# Designing a nanobody against chicken CD28

The target is the Ig-like V-type domain of the T-cell-specific surface glycoprotein CD28 homolog from Gallus gallus.

Target sequence: LLIVANRTATLVCNYTYNGTGKEFRASLHKGTDSAVEVCFISWNMTKINSNSNKEFNCRGIHDKDKVIFNLWNMSASQTDIYFCKIEAMYPPPYVYNEKSNGTVIHVRET

Starting nanobody, numbered sequentially along the chain: QVQLVESGGGLVQAGGSLRLSCAASGSIEHFKSMGWYRQAPGKQRELVAAITFFGSIDYADSVKGRFTLSRDNAKNTVYLQMNSLKPEDTAVYYCNVELNRQYWGQGTQVTVSS

Folding the sequences together gives this model.
């Protein structure tokens, strides 16, 4: 449980990968049944691609074996459980897919 | 809302060539992969070739060296150049874009006669 009084939250997503992957994507998801992707960061050795859902203020940062998702200007309606997901995108096999246990973020009303 | 329109299929003799194209409408700026799958009668749909956002391409072993996938970023279009076609390449070819979900075209028939 993470209680947010100043409309900001930081989620740290640790992962362990010891394969031959060269391209990766990390994404933050809100909810369980009809989960919405909040934002993502993807990277290879030299390039980064990232964006967020228009309804969220979110940015991902990759640092070694973790991804840090920063959310700001959150509203109370964004109270939910949030999941990290990390995928190896290239080369095959495309089977590395690690999902966190989830973090409840509670955004307090003003 | 992503819509995919394939073109370029048809009938060709073994050893011939075809070029398939797939134009994507809607926003695909942050796609995970784009490419082509195929399905022959009575068989499962299989990957032919796919390109990642960063430009890396994965080809099925059965088409390596004969097929070339390329992308025109300005037009949101992928192309599959199919050379040295074999009867075994006969199938419906489907354009695919993976984004927040999988999007599929309606398919285009490729028939390779012996």
């Amino acid at each position: 449980l993470l209680i947010v009084a100043n409309r900001t939250a930081t989620l740290v997503c640790n992962y362990t990968y010891n394969g031959t992957g060269k391209e990766f994507r990390a994404s933050l998801h809100k909810g369980t049944d009809s989960a919405v992707e909040v934002c993502f960061i993807s990277w290879n050795m030299t390039k980064i691609n990232s964006n967020s859902n228009k309804e969220f203020n979110c940015r991902g940062i990759h640092d070694k074996d973790k991804v840090i998702f920063n959310l700001w200007n959150m509203s109370a309606s964004q109270t939910d459980i949030y999941f990290c997901k990390i995928e190896a995108m290239y080369p095959p096999p495309y089977v590395y897919n690690e999902k966190s246990n989830g973090t409840v973020i509670h955004v307090r009303e003003t | 809302q992503v819509q995919l329109v394939e073109s370029g299929g048809g009938l060709v003799q073994a050893g011939g060539s075809l070029r398939l194209s797939c134009a994507a409408s809607g926003s695909i700026e942050h796609f995970k992969s784009m490419g082509w799958y195929r399905q022959a009668p009575g068989k499962q749909r299989e990957l032919v070739a796919a390109i990642t956002f960063f430009g890396s391409i994965d080809y099925a072993d059965s088409v390596k060296g004969r097929f070339t996938l390329s992308r025109d970023n300005a037009k949101n279009t992928v192309y599959l150049q199919m050379n040295s076609l074999k009867p075994e390449d006969t199938a419906v070819y489907y354009c695919n874009v993976e984004l927040n979900r999988q999007y599929w075209g309606q398919g285009t028939q490729v028939t390779v006669s012996s």

All structures and binding changes here are computational predictions, not experimental observations.

## Mutant 1

Problem: The starting nanobody is the first reference, the design to beat. Its F53, in CDR2, rests against target N49. What does F53L do?

Solution: The mutant is predicted to bind worse and is dropped. Leucine still meets N49, but binder H30 loses its hydrogen bond to that residue. A flat ring may fit this spot better than a branched chain.

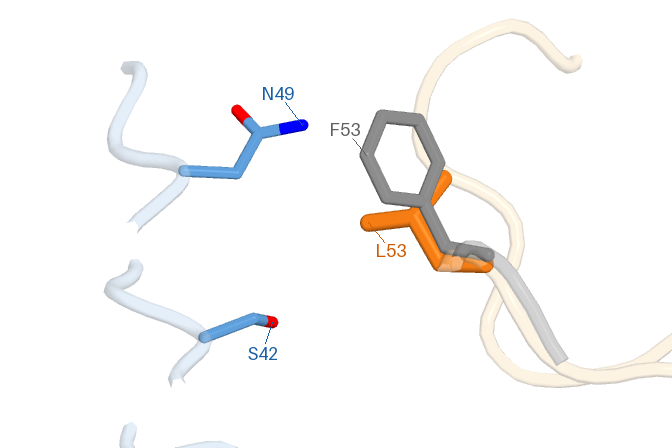
F53L near target S42 and N49, with the old side chain gray, the new one orange and target residues blue. Dashes in these pictures mark polar contacts in a single prediction; the text follows the consensus of the predictions, so the two can differ.

## Mutant 2

Problem: Binder D58, in CDR2, lies against target P92. How does D58F compare?

Solution: Predicted binding is about the same, so the reference stays. Phenylalanine keeps the P92 contact, and the backbone of binder I57 gains a hydrogen bond to target Y90. Rings often pair well with proline, but this one brings no clear benefit.

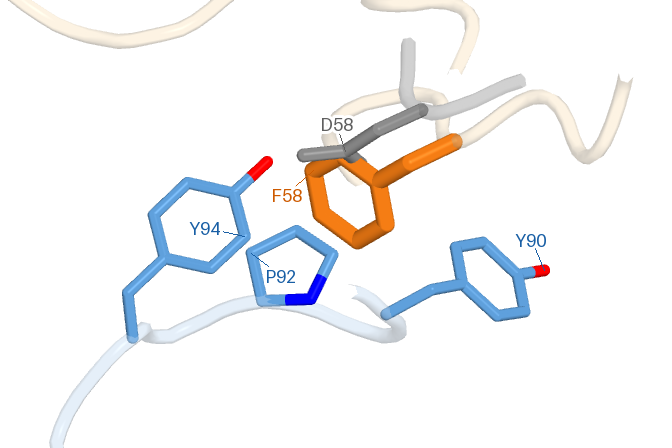
D58F with target Y90, P92 and Y94.

## Mutant 3

Problem: In CDR1, binder H30 touches target F40 and N51 and hydrogen-bonds to N49 and N51. What follows from H30T?

Solution: This swap is predicted to bind worse and is not kept. Threonine retains only the F40 contact, probably because it is too short to reach the asparagines.

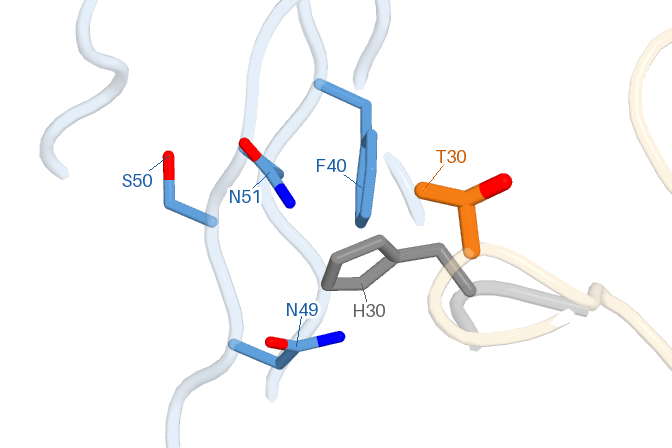
H30T with target F40, N49, S50 and N51.

## Mutant 4

Problem: Binder S56, in CDR2, hydrogen-bonds to target E23 and sits against Y90. What is the effect of S56I?

Solution: The mutant is predicted to bind far worse and is discarded. Isoleucine touches target K22 and Y90 but has no hydroxyl for E23, and binder T52 loses contact with Y90. A new bond from the binder's F54 backbone to E23 apparently cannot compensate.

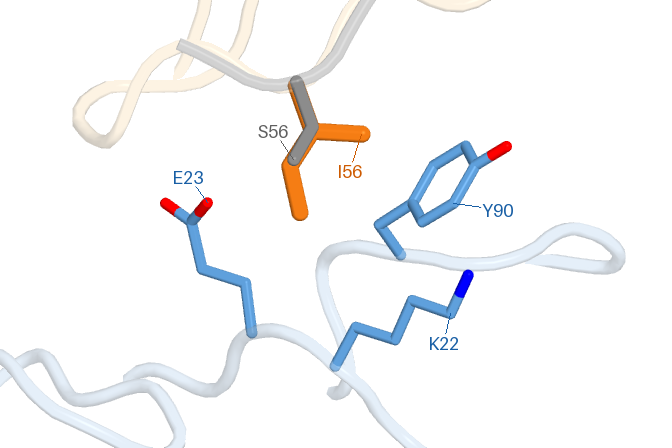
S56I with target K22, E23 and Y90.

## Mutant 5

Problem: Binder F54, in CDR2, nestles among target E23, S42, W43, N44, K47, I48 and N49. How does F54N fare?

Solution: It is predicted to bind worse, leaving the reference unchanged. Asparagine hydrogen-bonds to N49 and the backbones of S42 and K47, but its close packing shrinks to E23 and S42. Binder H30 also trades its bonds to target N49 and N51 for others. Nonpolar bulk seems more valuable here than added polar bonds.

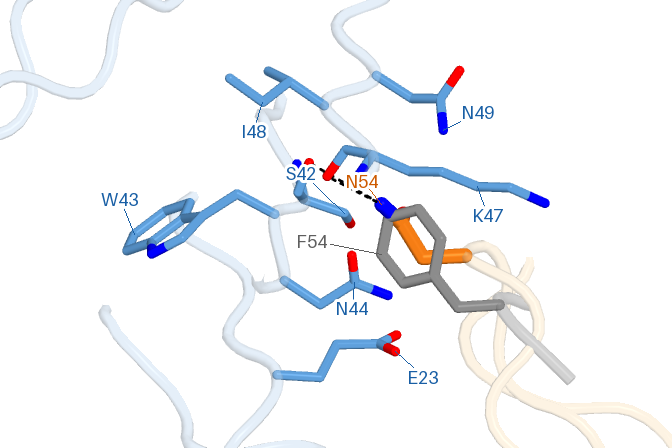
F54N with target E23, S42, W43, N44, K47, I48 and N49.

## Mutant 6

Problem: Binder N100, in CDR3, makes no lasting contact with the target. What happens with N100L?

Solution: The mutant is predicted to bind better and becomes the reference. Leucine lies against target E37. It may cover the nonpolar stem of that glutamate, extending the interface.

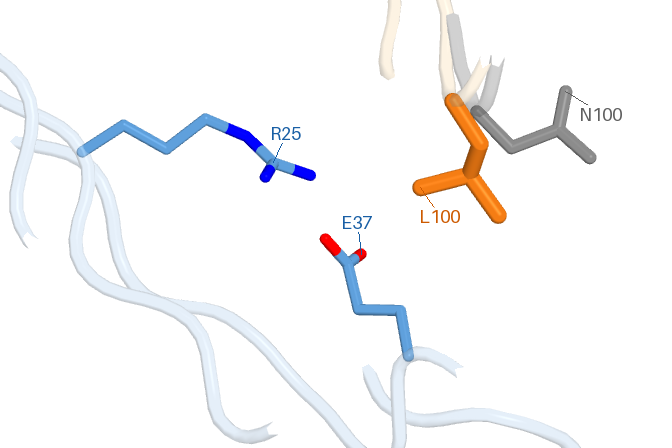
N100L with target R25 and E37.

## Mutant 7

Problem: In the reference, now carrying L100, binder F53 contacts target N49. What does F53Y do?

Solution: Tyrosine is predicted to bind worse, so phenylalanine stays. The ring still meets N49, and the contacts do not explain the decline.

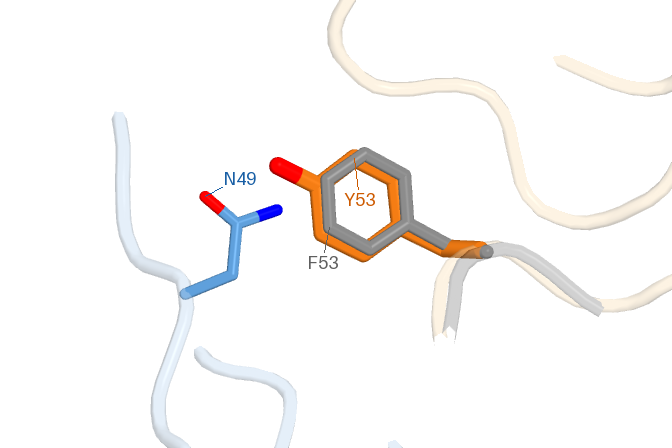
F53Y with target N49.

## Mutant 8

Problem: F53G removes the binder ring that rests on target N49. What is the result?

Solution: This mutant is predicted to bind far worse and is dropped. Glycine only grazes N49. Lost packing and a more flexible CDR2 are both plausible causes.

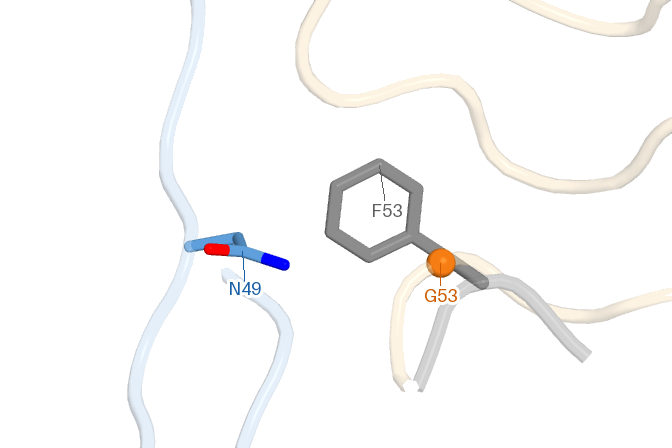
F53G with target N49.

## Mutant 9

Problem: Binder S56 still bonds to target E23 and touches Y90. How does S56I behave with L100 present?

Solution: Again it is predicted to bind far worse and is not kept. Isoleucine touches Y90 but loses the E23 bond, while binder T52 slips off Y90. The backbones of binder F53 and F54 now bond to E23, yet seem a poor substitute for the hydroxyl.

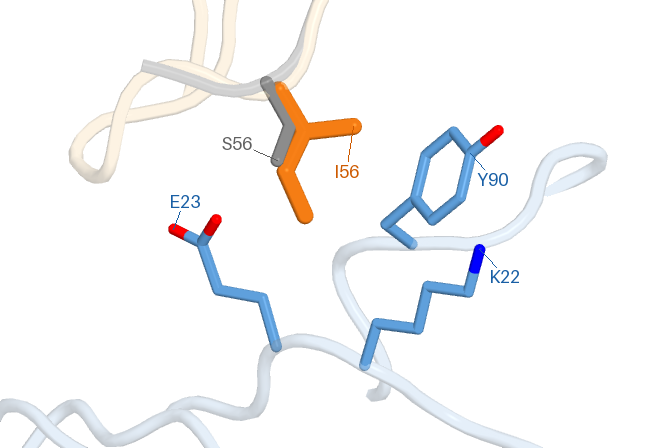
S56I with target K22, E23 and Y90.

## Mutant 10

Problem: Binder S33, in CDR1, has no persistent target contact. S56 bonds to target E23 and touches Y90, while D58 touches P92 and, in this reference, bonds to Y94. What do S33R, S56T and D58Y do together?

Solution: The combination is predicted to bind better and becomes the reference. R33 hydrogen-bonds to the backbone of target M89 and lies along M89 and Y94. T56 preserves the E23 bond, Y58 spans Y90 and P92, and binder framework residue L47 now meets P92 and Y94. Wider coverage of this largely nonpolar patch probably helps, though no single swap can take the credit.

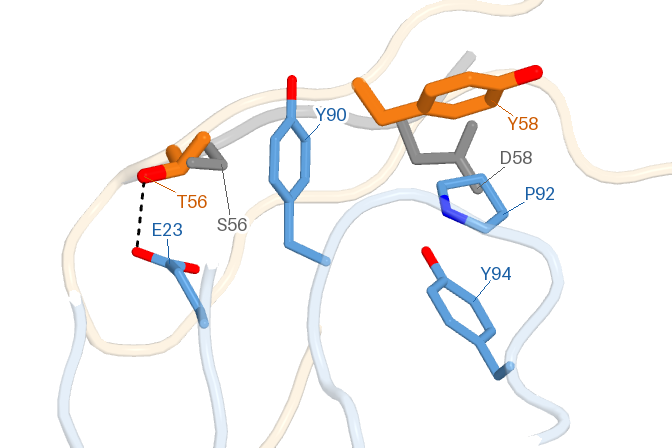
D58Y and S56T with target E23, Y90, P92 and Y94.

## Mutant 11

Problem: Binder Y58 lies across target Y90 and P92. What comes of Y58I?

Solution: The swap is predicted to bind far worse, so tyrosine stays. Isoleucine touches the same residues, but binder L47 loses target P92 and Y94, and binder R33 loses its packing against M89. A chain that branches near the backbone may unsettle the surrounding fit.

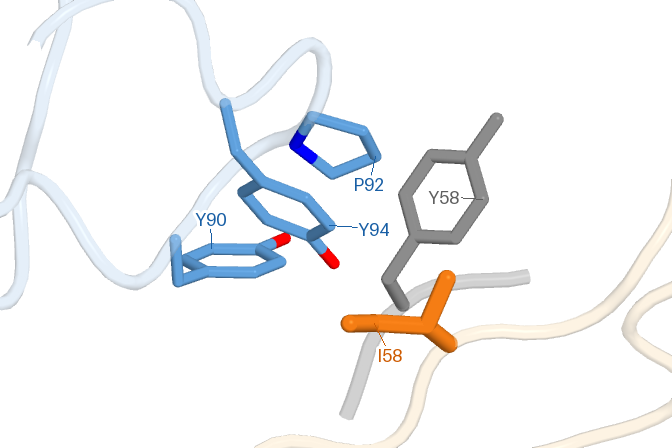
Y58I with target Y90, P92 and Y94.

## Mutant 12

Problem: In CDR1, binder K32 forms a salt bridge with target E87, touches R25 and M89, and sits near the positive charges of R25 and K85. Binder F53 contacts N49, and I57 brushes Y90. How do K32Y, F53Y and I57V fare together?

Solution: They are predicted to bind worse and are dropped. Y32 touches target R25, E87 and M89 and bonds to E37, but cannot form the salt bridge. Y53 meets F40 and S42 and bonds to N49, while V57 stays peripheral. Losing the salt bridge may hurt, but F53Y was already unfavorable alone, so the cause is uncertain.

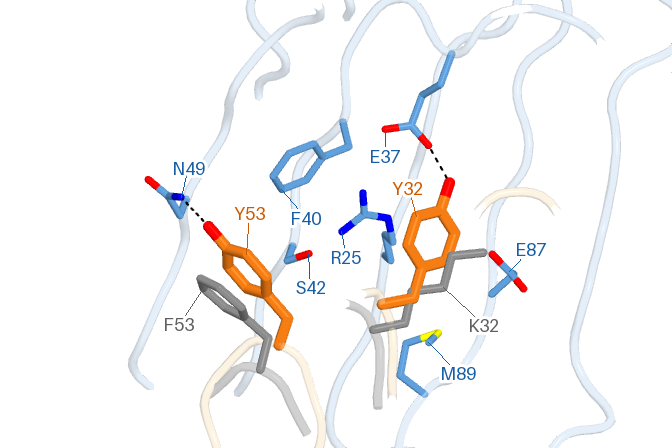
K32Y and F53Y with target R25, E37, F40, S42, N49, E87 and M89.

## Mutant 13

Problem: Binder T52, in CDR2, touches and hydrogen-bonds to target E23. What does T52E do?

Solution: The mutant is predicted to bind far worse and is discarded. A negative charge now sits beside E23, the hydrogen bond is gone, and binder F54 loses its E23 contact. Repulsion between the carboxylates is the likely reason.

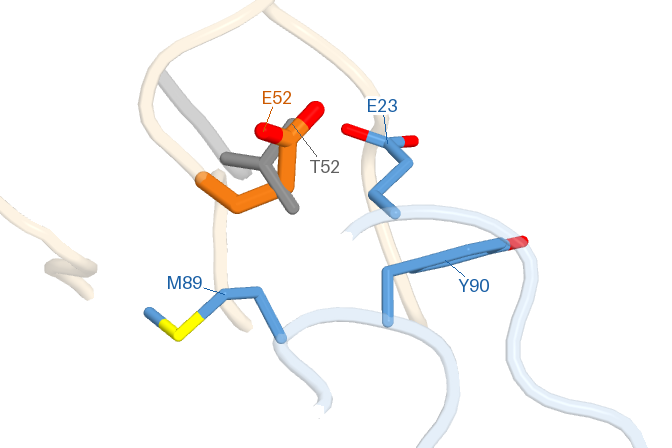
T52E with target E23, M89 and Y90.

## Mutant 14

Problem: Binder F54 is surrounded by target E23, S42, W43, K47, I48 and N49. How does F54L compare?

Solution: Leucine is predicted to bind better, and this mutant becomes the reference. It keeps the E23, S42, W43 and K47 contacts, and its backbone hydrogen-bonds to K47. Binder T52 gains contact with target M89, and F53 with F40. A smaller side chain that stays nonpolar, unlike asparagine, may let CDR2 settle more closely.

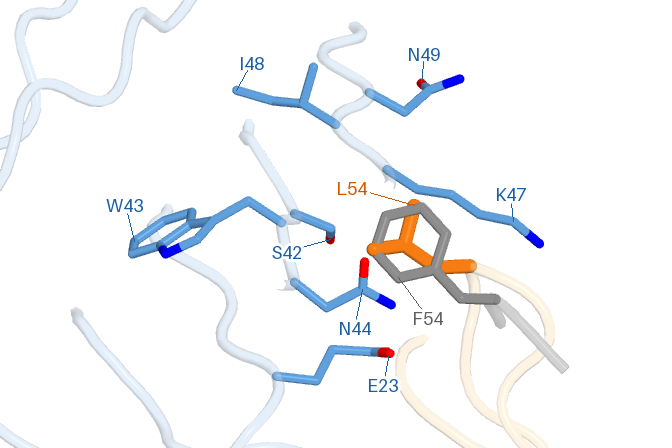
F54L with target E23, S42, W43, N44, K47, I48 and N49.

## Mutant 15

Problem: Binder L100 now only skims target H29, A35 and E37. What is the effect of L100I?

Solution: Predicted binding is essentially unchanged, and leucine stays. Isoleucine rests against A35, while binder K32 loses contact with target M89. This edge of the interface seems to accept either nonpolar shape.

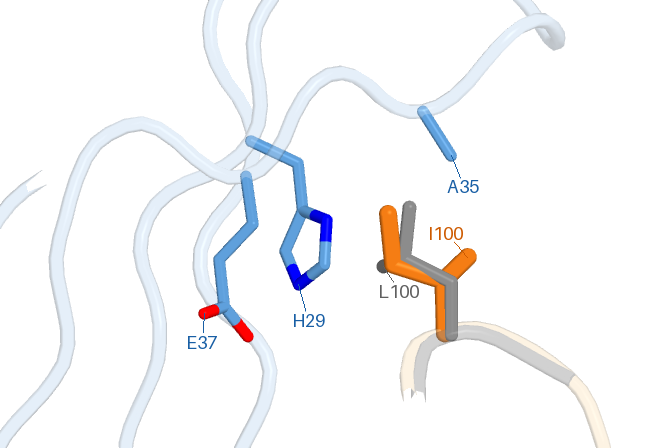
L100I with target H29, A35 and E37.

## Mutant 16

Problem: Binder E98, in CDR3, lies near the matching negative charge of target E87. What happens with E98F?

Solution: The mutant is predicted to bind about as well as the reference and is not adopted. The charge conflict disappears, but the ring hardly reaches E87, and binder K32 and R33 lose their contacts with target M89. These effects may cancel.

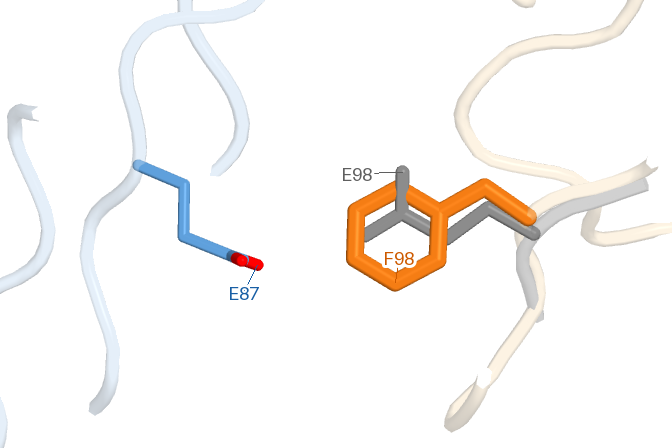
E98F with target E87.

## Mutant 17

Problem: Binder F31, in CDR1, brushes target R25. F53 contacts F40 and N49, and Y58 covers Y90 and P92. What do F31L, F53Y and Y58G do together?

Solution: This set is predicted to bind worse and is dropped. L31 remains marginal, Y53 adds a hydrogen bond to N49, and G58 scarcely reaches Y90 or P92. Losing the ring at 58 and adding the hydroxyl at 53 could both contribute.

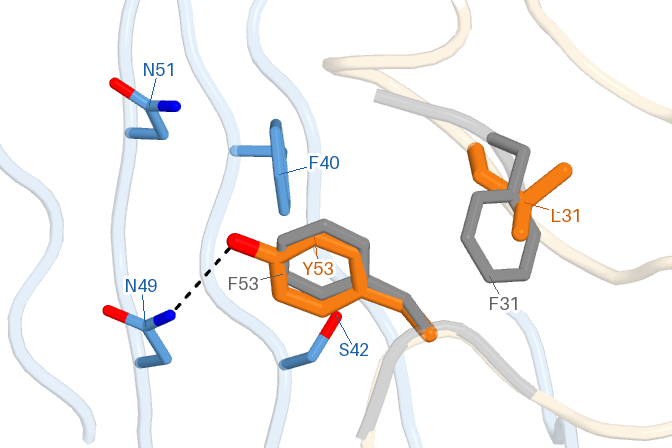
F53Y and F31L with target F40, S42, N49 and N51.

## Mutant 18

Problem: Binder R33 bonds to the backbone of target M89 and lies along M89 and Y94. What follows from R33G?

Solution: The swap is predicted to bind far worse, so arginine stays. Glycine has no stable target contact, and binder L47 also loses Y94. Arginine probably matters both for its hydrogen bond and for the packing of its long stem.

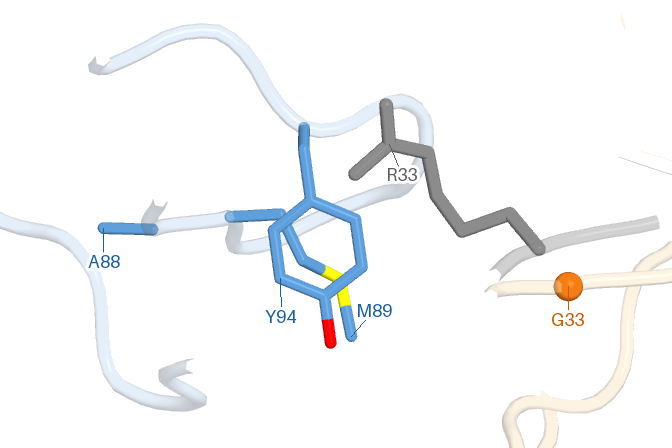
R33G with target A88, M89 and Y94.

## Mutant 19

Problem: Binder F31 grazes target R25, T56 bonds to E23 and touches Y90, and Y58 rests on Y90 and P92. How do F31W, T56V and Y58V fare together?

Solution: The mutant is predicted to bind far worse and is discarded. W31 finds no lasting contact, and V56 keeps Y90 but loses the E23 bond. V58 still touches Y90 and P92, yet binder L47 loses P92 and Y94. These losses echo S56I and Y58I, though the swaps' shares cannot be separated.

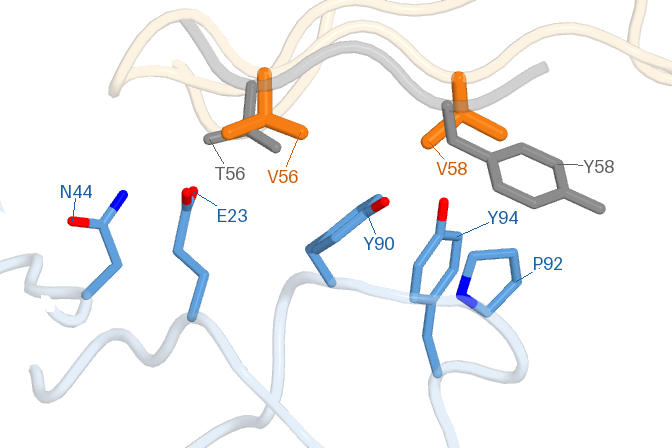
T56V and Y58V with target E23, N44, Y90, P92 and Y94.

## The final design

Mutant 14 is the best overall, carrying S33R, F54L, S56T, D58Y and N100L. It is predicted to bind far better than the starting nanobody, and its modelled interface is confident.

Final sequence: QVQLVESGGGLVQAGGSLRLSCAASGSIEHFKRMGWYRQAPGKQRELVAAITFLGTIYYADSVKGRFTLSRDNAKNTVYLQMNSLKPEDTAVYYCNVELLRQYWGQGTQVTVSS

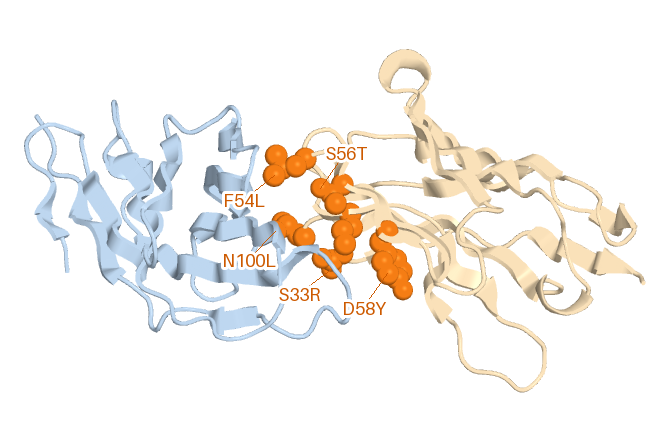
The final complex, with the target pale blue, the binder pale orange and side chains that differ from the start as orange spheres.

## What this target wants

The predictions favor small hydroxyl-bearing residues at binder positions 52 and 56, hydrogen-bonding to target E23. They disfavor a negative charge at 52 and a purely nonpolar side chain at 56.

Over target M89, Y90, P92 and Y94, they favor arginine at binder 33 and tyrosine at 58, supported by framework L47. Glycine at 33 and isoleucine at 58 both carry large predicted costs.

Beside target S42, W43 and K47, binder 54 does best with a medium nonpolar side chain: leucine is favored over phenylalanine, and phenylalanine over asparagine. Near target F40, N49 and N51, the predictions favor phenylalanine at binder 53 over leucine, tyrosine or glycine, and histidine at 30 over threonine.

Binder K32 supplies a salt bridge to target E87, though its value is never isolated. At the rim, leucine and isoleucine serve about equally at binder 100, and replacing E98 with phenylalanine brings no predicted gain. Throughout, extra hydrogen bonds alone do not ensure better predicted binding, so check what each swap does to its neighbors' contacts too.